# Tuning a nanobody against an immunity protein 30 domain

The target is an immunity protein 30 domain-containing protein from Bacillota.

Target sequence: MDEEYDYILSKSKEELIQIIEENYDWDATTLAMIKLCNIDEKKTLELGIDLLARNEGDEYFQATIFDVIYDVDFSRVLDCIMDRGDNIETVLLGDIMDKMFIDGERQIHSDSISNYLDYIMKQYNLLEPNEKKRISKYYDKFIKEFKITNE

Starting nanobody: QLQLVESGGGLVQAGGSLRLSCTASGFSRYMGWFRQGPGKEREFVASINSYSGSTYYADSVKGRFTISRDNAKNTLYLQMNSLKSEDTAVYYCAALRVFVQILGRGFYLGSYWGKGTRVTVSS

The predicted pose of the binder on its target:
């Protein structure tokens, strides 16, 4: 059993921030992010955006960071991901579509939403067919929710 | 505005079984069951990754409870077997913003909650 994770549950706010900034262990960072979010959502958002902007970790880690912070400021997180300029990986893309389905219209200004929809559609269309299948259920819900036509 | 409606609660004798259902207007990546016993805080029971189908359970229910889903019906289930008096609670279906299992414990941030269904286990 890795006692490091038990110890993180007792860390101070400042110690949690350091664990996240150093990001030596993705599970420890994830736990610290979840705990910190209950203490200081704004600081958690800043740290999570920094991790995503630097393209830290694999697709599962990035999706988890996205899950923690998107509800704090959805547009800012999406802007961060778009500004990276790379193609985002399948699991993160599926997670973005899921959160857009659940919360997009509530949290994203109507003037901006079409730009995010266009970006998401572009990223989905770039995926190989086997990668599309991995998230097609979330894509189908997303398309239906936003009434997007794939002509 | 995800809508979650639980059903299937009731009175059952210890050692008995009960199946809870949650009809959802859609699923998030993680769906879960939680419960709140008298005078207690709400606690995690079980979750499922809607993507992979992977399931996670609180230690107190492992081997007795099974979470499952029916994608065609947008319905989440909790099969509860070998019920004990300490299982008495209001059971809630939830869509989770984040769920991770670290060291056998679940950590989560919830997004949407049902109104709950009451389960009473009598001896």
């Amino acid at each position: 059993m890795d006692e490091e994770y038990d110890y993180i549950l007792s860390k101070s706010k400042e110690e949690l921030i350091q664990i996240i900034e150093e990001n030596y262990d993705w599970d420890a960072t994830t736990l610290a992010m979840i705990k910190l979010c209950n203490i200081d959502e704004k600081k958690t958002l800043e740290l999570g955006i920094d991790l995503l902007a630097r393209n830290e970790g694999d697709e599962y880690f990035q999706a988890t960071i996205f899950d923690v912070i998107y509800d704090v400021d959805f547009s800012r997180v999406l802007d961060c991901i778009m500004d990276r300029g790379d193609n985002i990986e399948t699991v993160l893309l599926g997670d973005i579509m899921d959160k857009m389905f659940i919360d997009g219209e509530r949290q994203i200004h109507s003037d901006s939403i079409s730009n995010y929809l266009d970006y998401i559609m572009k990223q989905y269309n770039l995926l190989e067919p086997n990668e599309k299948k991995r998230i097609s259920k979330y894509y189908d819900k997303f398309i239906k929710e936003f009434k997007i036509t794939n002509e | 505005q995800l809508q979650l409606v639980e059903s299937g609660g009731g009175l059952v004798q210890a050692g008995g079984s009960l199946r809870l259902s949650c009809t959802a207007s859609g699923f998030s990546r993680y769906m879960g069951w939680f419960r709140q016993g008298p005078g207690k805080e709400r606690e995690f029971v079980a979750s499922i990754n809607s993507y992979s189908g992977s399931t996670y359970y609180a230690d107190s229910v492992k081997g007795r409870f099974t979470i499952s889903r029916d994608n065609a019906k947008n319905t989440l289930y909790l099969q509860m077997n070998s019920l004990k008096s300490e299982d008495t609670a209001v059971y809630y279906c939830a869509a989770l913003r984040v769920f991770v299992q670290i060291l056998g414990r679940g950590f989560y941030l919830g997004s949407y909650w049902g109104k709950g269904t009451r389960v009473t286990v009598s001896s």

All structures and binding outcomes here are computed predictions, and none comes from an experiment.

## S50W/L103G

The starting nanobody is the first parent, meaning the best design so far. Its S50 has no steady target contact, while L103 rests against target M1 and Y5. Does S50W/L103G retain less predicted affinity than the parent?

Result: No, it is predicted to hold more, and it becomes the parent. Neither new residue makes steady contact, so the contacts do not explain the gain, and neither mutation can be credited alone.

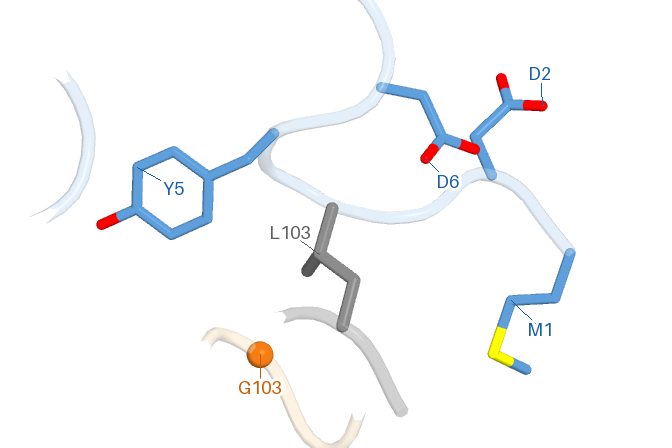
L103G near target M1, D2, Y5 and D6, with the old side chain gray, the new residue orange and the target's residues blue. Only one of the repeated predictions is pictured each time, with dashes for its possible hydrogen bonds; the text goes by what most predictions agree on, which may be fewer bonds.

## Y51R/G103S

Binder Y51 lies against target K137, Y138 and K141 and hydrogen-bonds to K141; G103 has no steady partner. Should we expect Y51R/G103S to keep, gain or lose binding?

Result: It is expected to lose a great deal, so the parent stays. R51 keeps only target Y138, and S103 meets target D2. Arginine probably fits poorly beside the target's positively charged lysines, although the serine may share the blame.

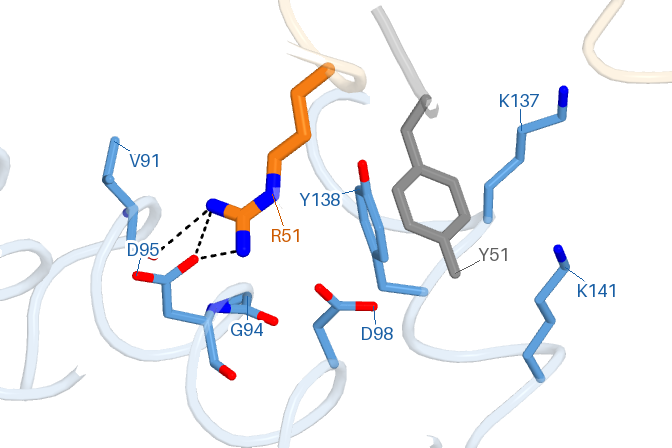
Y51R with target residues including D98, K137, Y138 and K141.

## Y51W

Here the same tyrosine, set against target K137, Y138 and K141, is exchanged for a larger aromatic residue. Does Y51W retain, exceed or fall short of the parent's modelled binding?

Result: It falls short in the prediction and is dropped. W51 touches target D98 and Y138 but loses the lysine contacts, hydrogen bond included. The site seems to favor tyrosine's size and hydroxyl, and an aromatic ring alone is not enough.

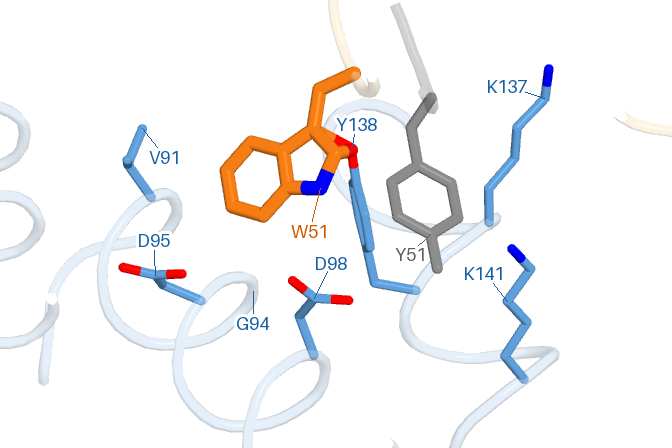
Y51W beside target D95, D98, K137, Y138 and K141.

## R97W/V100W

Binder R97 forms a salt bridge with target D71, lies along Y70 and D71, and hydrogen-bonds to the V68 backbone. Binder V100 grazes target T30, I34 and T64. Does predicted binding rise after R97W/V100W?

Result: No, it is predicted to fall sharply, and the parent stands. The mutant cannot be placed reliably on the target. Tryptophan cannot replace the salt bridge, which is a plausible cause, but added bulk at binder position 100 may also matter.

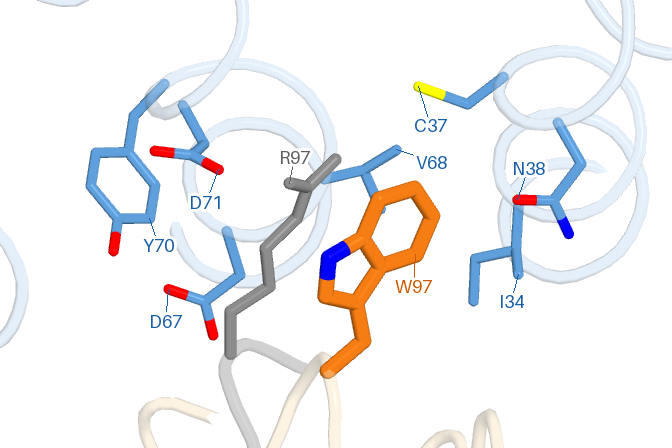
R97W with target residues including D67, V68, Y70 and D71.

## F27I/R97V

Binder F27 only brushes target I102 and K141, whereas R97 engages target V68, Y70 and D71. Is F27I/R97V left with less computed affinity than the parent?

Result: Yes, its computed affinity is far lower, and it is set aside. Its position on the target is too uncertain to read contacts from. Both a large and a small uncharged replacement for R97 accompany heavy losses, suggesting that its charge and reach matter, though neither is tested alone.

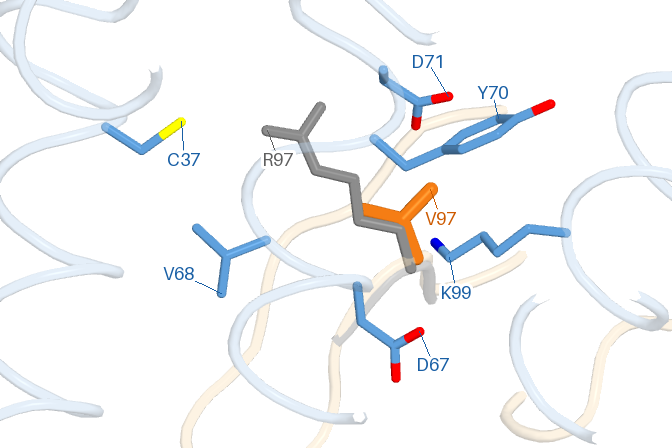
R97V near target D67, V68, Y70 and D71.

## R29P/I102V

Binder R29 makes a salt bridge with target D95, a backbone hydrogen bond with D98, and both packing and a hydrogen bond with Y138. Binder I102 nestles among target Y5, D27, T30 and L31. Would you expect R29P/I102V to keep, gain or lose binding?

Result: It is expected to keep about the same binding, and the parent is unchanged. P29 skims target D98, K99 and I102, while V102 meets target M1, E3, Y5, D6 and L31. Binder V100 and Q101 pick up target M1, and F107 reaches target I8, though Y51 leaves target K137. New contacts near the target's N-terminus may offset the losses.

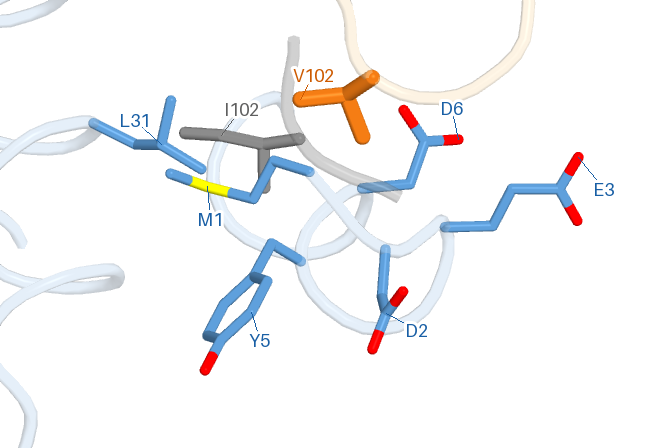
I102V with target M1, E3, Y5, D6 and L31, the old binder laid onto the new pose.

## R105W/L109N

Binder R105 pairs with the negative charge of target D6, and binder L109 covers target I34, C37 and V68. Does R105W/L109N match, exceed or fall short of the parent's predicted binding?

Result: It is predicted to fall far short and is discarded. No dependable bound arrangement emerges. Removing a salt bridge and putting a polar amide on a hydrophobic patch could each be costly.

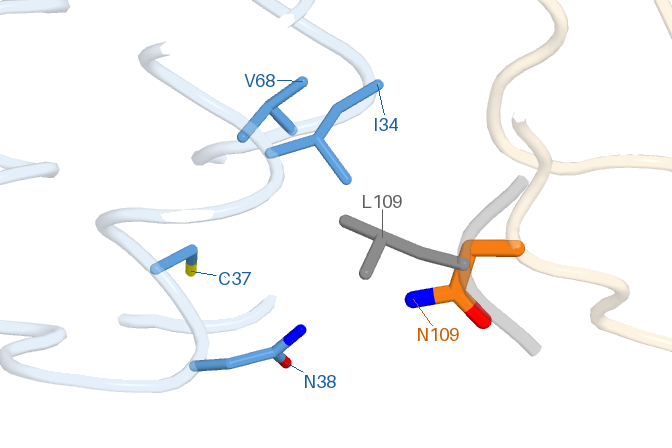
L109N with target I34, C37, N38 and V68.

## G110A

Binder G110 has no lasting contact with the target. Does modelled binding rise when G110A adds a methyl group?

Result: Yes, modelled binding rises, and this mutant becomes the parent. A110 also lacks a steady partner, so the effect is probably indirect. Alanine allows fewer backbone conformations than glycine and may steady the loop carrying binder L109 and Y112.

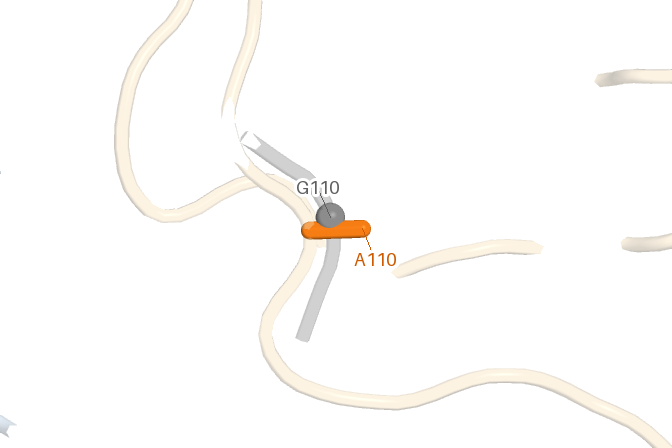
G110A, with no target residue close enough to draw.

## S111T/Y112N

Binder S111 lightly touches target Y70. Binder Y112 leans on target D103 and hydrogen-bonds to both D103 and R106. Does S111T/Y112N retain less predicted affinity than the parent?

Result: Yes, it is predicted to retain much less and is not kept. T111 still brushes target Y70, but N112 holds nothing steadily. Binder R29 also loses its hydrogen bonds to target D98 and Y138, and Y51 leaves target K137. Asparagine may be too short to reach tyrosine's partners, though the threonine could contribute.

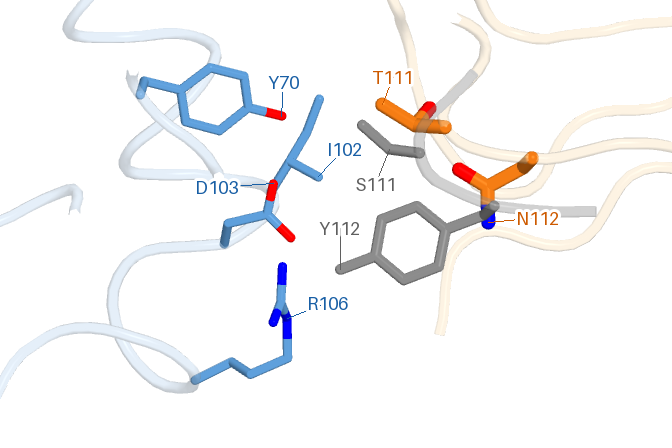
S111T and Y112N with target Y70, I102, D103 and R106.

## I102S/G103F

Binder I102 sits against target Y5, D27, T30 and L31, while G103 just reaches target D2 and Y5. Is I102S/G103F expected to keep, gain or lose binding?

Result: A large loss is expected, so the parent remains. S102 hydrogen-bonds to target D2 and touches Y5, and F103 rests on target D2. Binder F107 gains target I8 and I34, but binder R29 and Y51 shed contacts. Lost hydrophobic packing, lost glycine flexibility or both may be responsible.

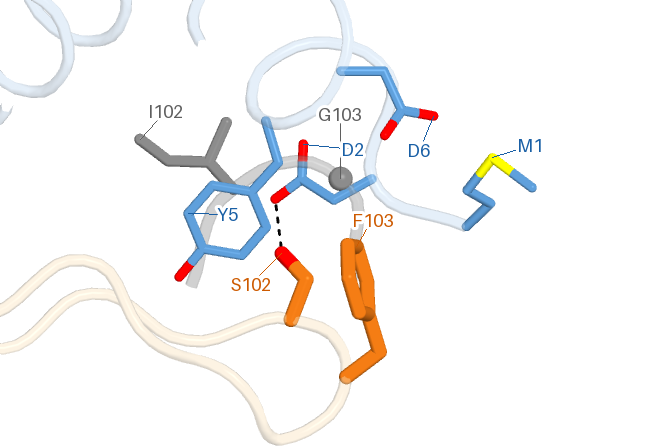
I102S and G103F with target M1, D2, Y5 and D6, the old binder overlaid on the new pose.

## W50S/G106P

Neither W50 nor G106 of the binder touches the target consistently. Does W50S/G106P, which restores the starting serine, retain, exceed or fall short of the parent's computed binding?

Result: Its computed binding exceeds the parent's, and it takes over as parent. S50 and P106 make no steady contacts either. Proline may stiffen the long binding loop in a useful shape, but its effect cannot be separated from removing the tryptophan.

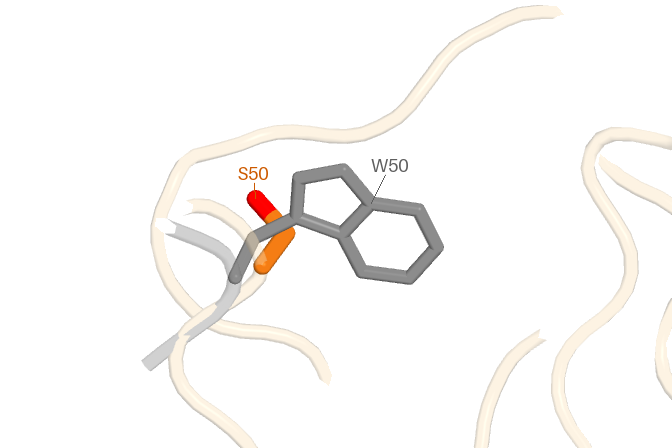
W50S, with no target residue near enough to show.

## R29Y/Y51W

In this parent, R29 forms salt bridges with target D67 and D95 and engages Y138, close to the like charge of K99. Binder Y51 lies against target K137, Y138 and K141, with hydrogen bonds to D98 and K137. Does predicted binding rise after R29Y/Y51W?

Result: No, the prediction drops steeply, and the parent stays. Y29 keeps only packing against target Y138. W51 touches target K137 and Y138 and hydrogen-bonds to the latter. Y51W is unfavorable alone in an earlier parent, and losing the salt bridges probably adds to the cost.

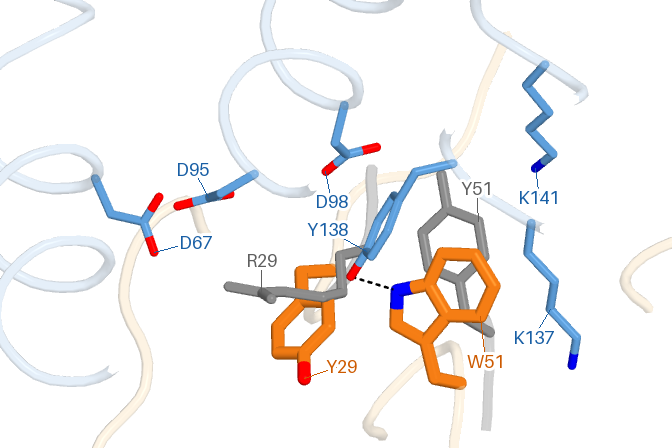
R29Y and Y51W with target D67, D95, D98, K137, Y138 and K141.

## F27Y/V100K

Binder F27 makes glancing contact with target F101, I102 and K141, as binder V100 does with target T30, I34 and T64. Does F27Y/V100K hold less modelled affinity than the parent?

Result: Yes, modelled affinity is lower, and the mutant is dropped. Y27 settles against target F101 and K100 against target T64, so firmer contact does not guarantee improvement. A charge near a partly hydrophobic surface may be the cost, but the mutations are not separated.

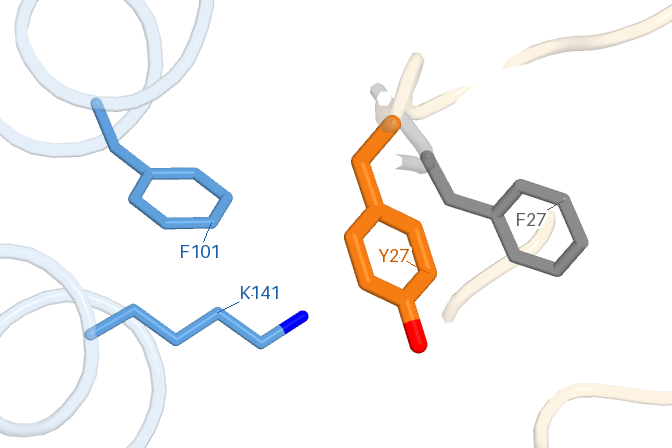
F27Y with target F101 and K141.

## G103S

Binder G103 sits just within reach of target D2 and Y5. Should G103S alone be expected to keep, gain or lose binding?

Result: It is expected to lose binding, so glycine stays. S103 gains a hydrogen bond to target E4 and binder R97 gains target D67, but binder S28 and Y51 lose their packing against target I102 and K137, respectively. Glycine may permit a loop shape that seats the rest of the binder better.

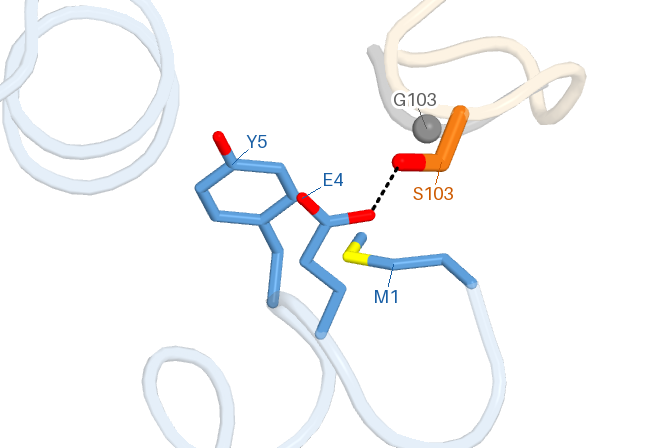
G103S with target M1, E4 and Y5.

## Y51K/G103S

Binder Y51 engages target D98, K137, Y138 and K141, while G103 grazes target D2 and Y5. Does Y51K/G103S equal, exceed or fall short of the parent's predicted binding?

Result: It falls far short in the prediction and is set aside. K51 scarcely reaches target Y138, and S103 only brushes target E4. Binder R29 gains a salt bridge to target D98 but stops packing against Y138. The loss is larger than with G103S alone, suggesting that lysine is a poor substitute for the ring.

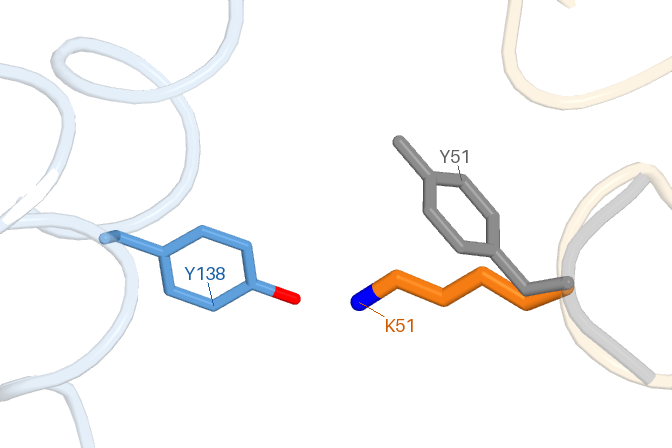
Y51K with target Y138, the old binder superimposed on the new pose.

## Y51R/R105N

Binder Y51 spans target D98, K137, Y138 and K141, and R105 has its salt bridge to target D6. Does computed binding rise after Y51R/R105N?

Result: No, computed binding falls heavily, and the parent is kept. R51 contacts only target Y138, and N105 hardly touches target D6. Binder S28 and R29 also lose packing, although Y112 gains some against target R106. Weakening separate parts of the interface together probably explains the drop.

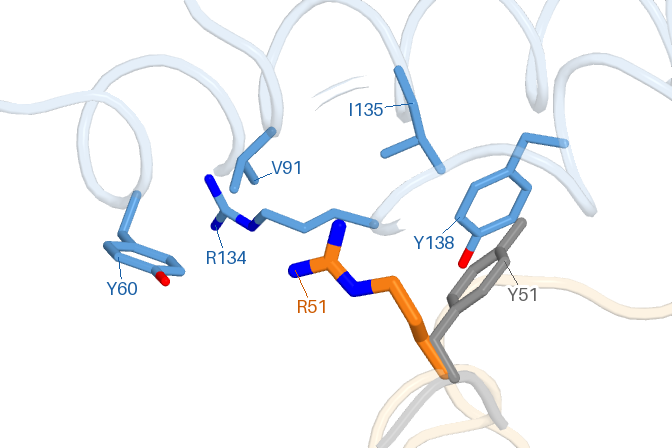
Y51R with target Y60, V91, R134, I135 and Y138, the old binder laid onto the new pose.

## L103G/G106P/G110A and what the target wants

The best design overall comes from the W50S/G106P mutant. It differs from the start by L103G/G106P/G110A and is predicted to bind far better, with a confidently modelled interface.

Final sequence: QLQLVESGGGLVQAGGSLRLSCTASGFSRYMGWFRQGPGKEREFVASINSYSGSTYYADSVKGRFTISRDNAKNTLYLQMNSLKSEDTAVYYCAALRVFVQIGGRPFYLASYWGKGTRVTVSS

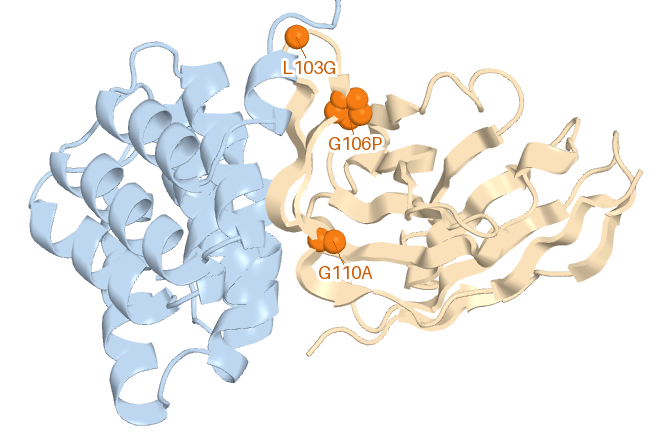
The whole final complex, with the target pale blue, the binder pale orange and side chains that differ from the start as orange spheres.

The predictions favor arginines facing the target's acidic residues: binder R97 at target D71, R105 at target D6, and R29 at target D67 and D95. Position 29 has some latitude, since proline is tolerated alongside I102V. They also favor tyrosines that both pack and hydrogen-bond, with binder Y51 among target D98, K137, Y138 and K141, and binder Y112 at target D103 and R106.

Hydrophobic side chains complete the modelled interface. Binder V98 and L109 cover target I34 and V68, while binder I102 and F107 cover the patch around target Y5, L9 and L31. The retained mutations make little direct contact, so glycine at binder position 103, proline at 106 and alanine at 110 may act through loop shape.

The predictions argue most directly against tryptophan at binder position 51 and serine at 103. With less certainty, because the mutations come in pairs, they also disfavor positive charge at 51 or 100, uncharged replacements for R97 or R105, and small polar residues at 102, 109 or 112.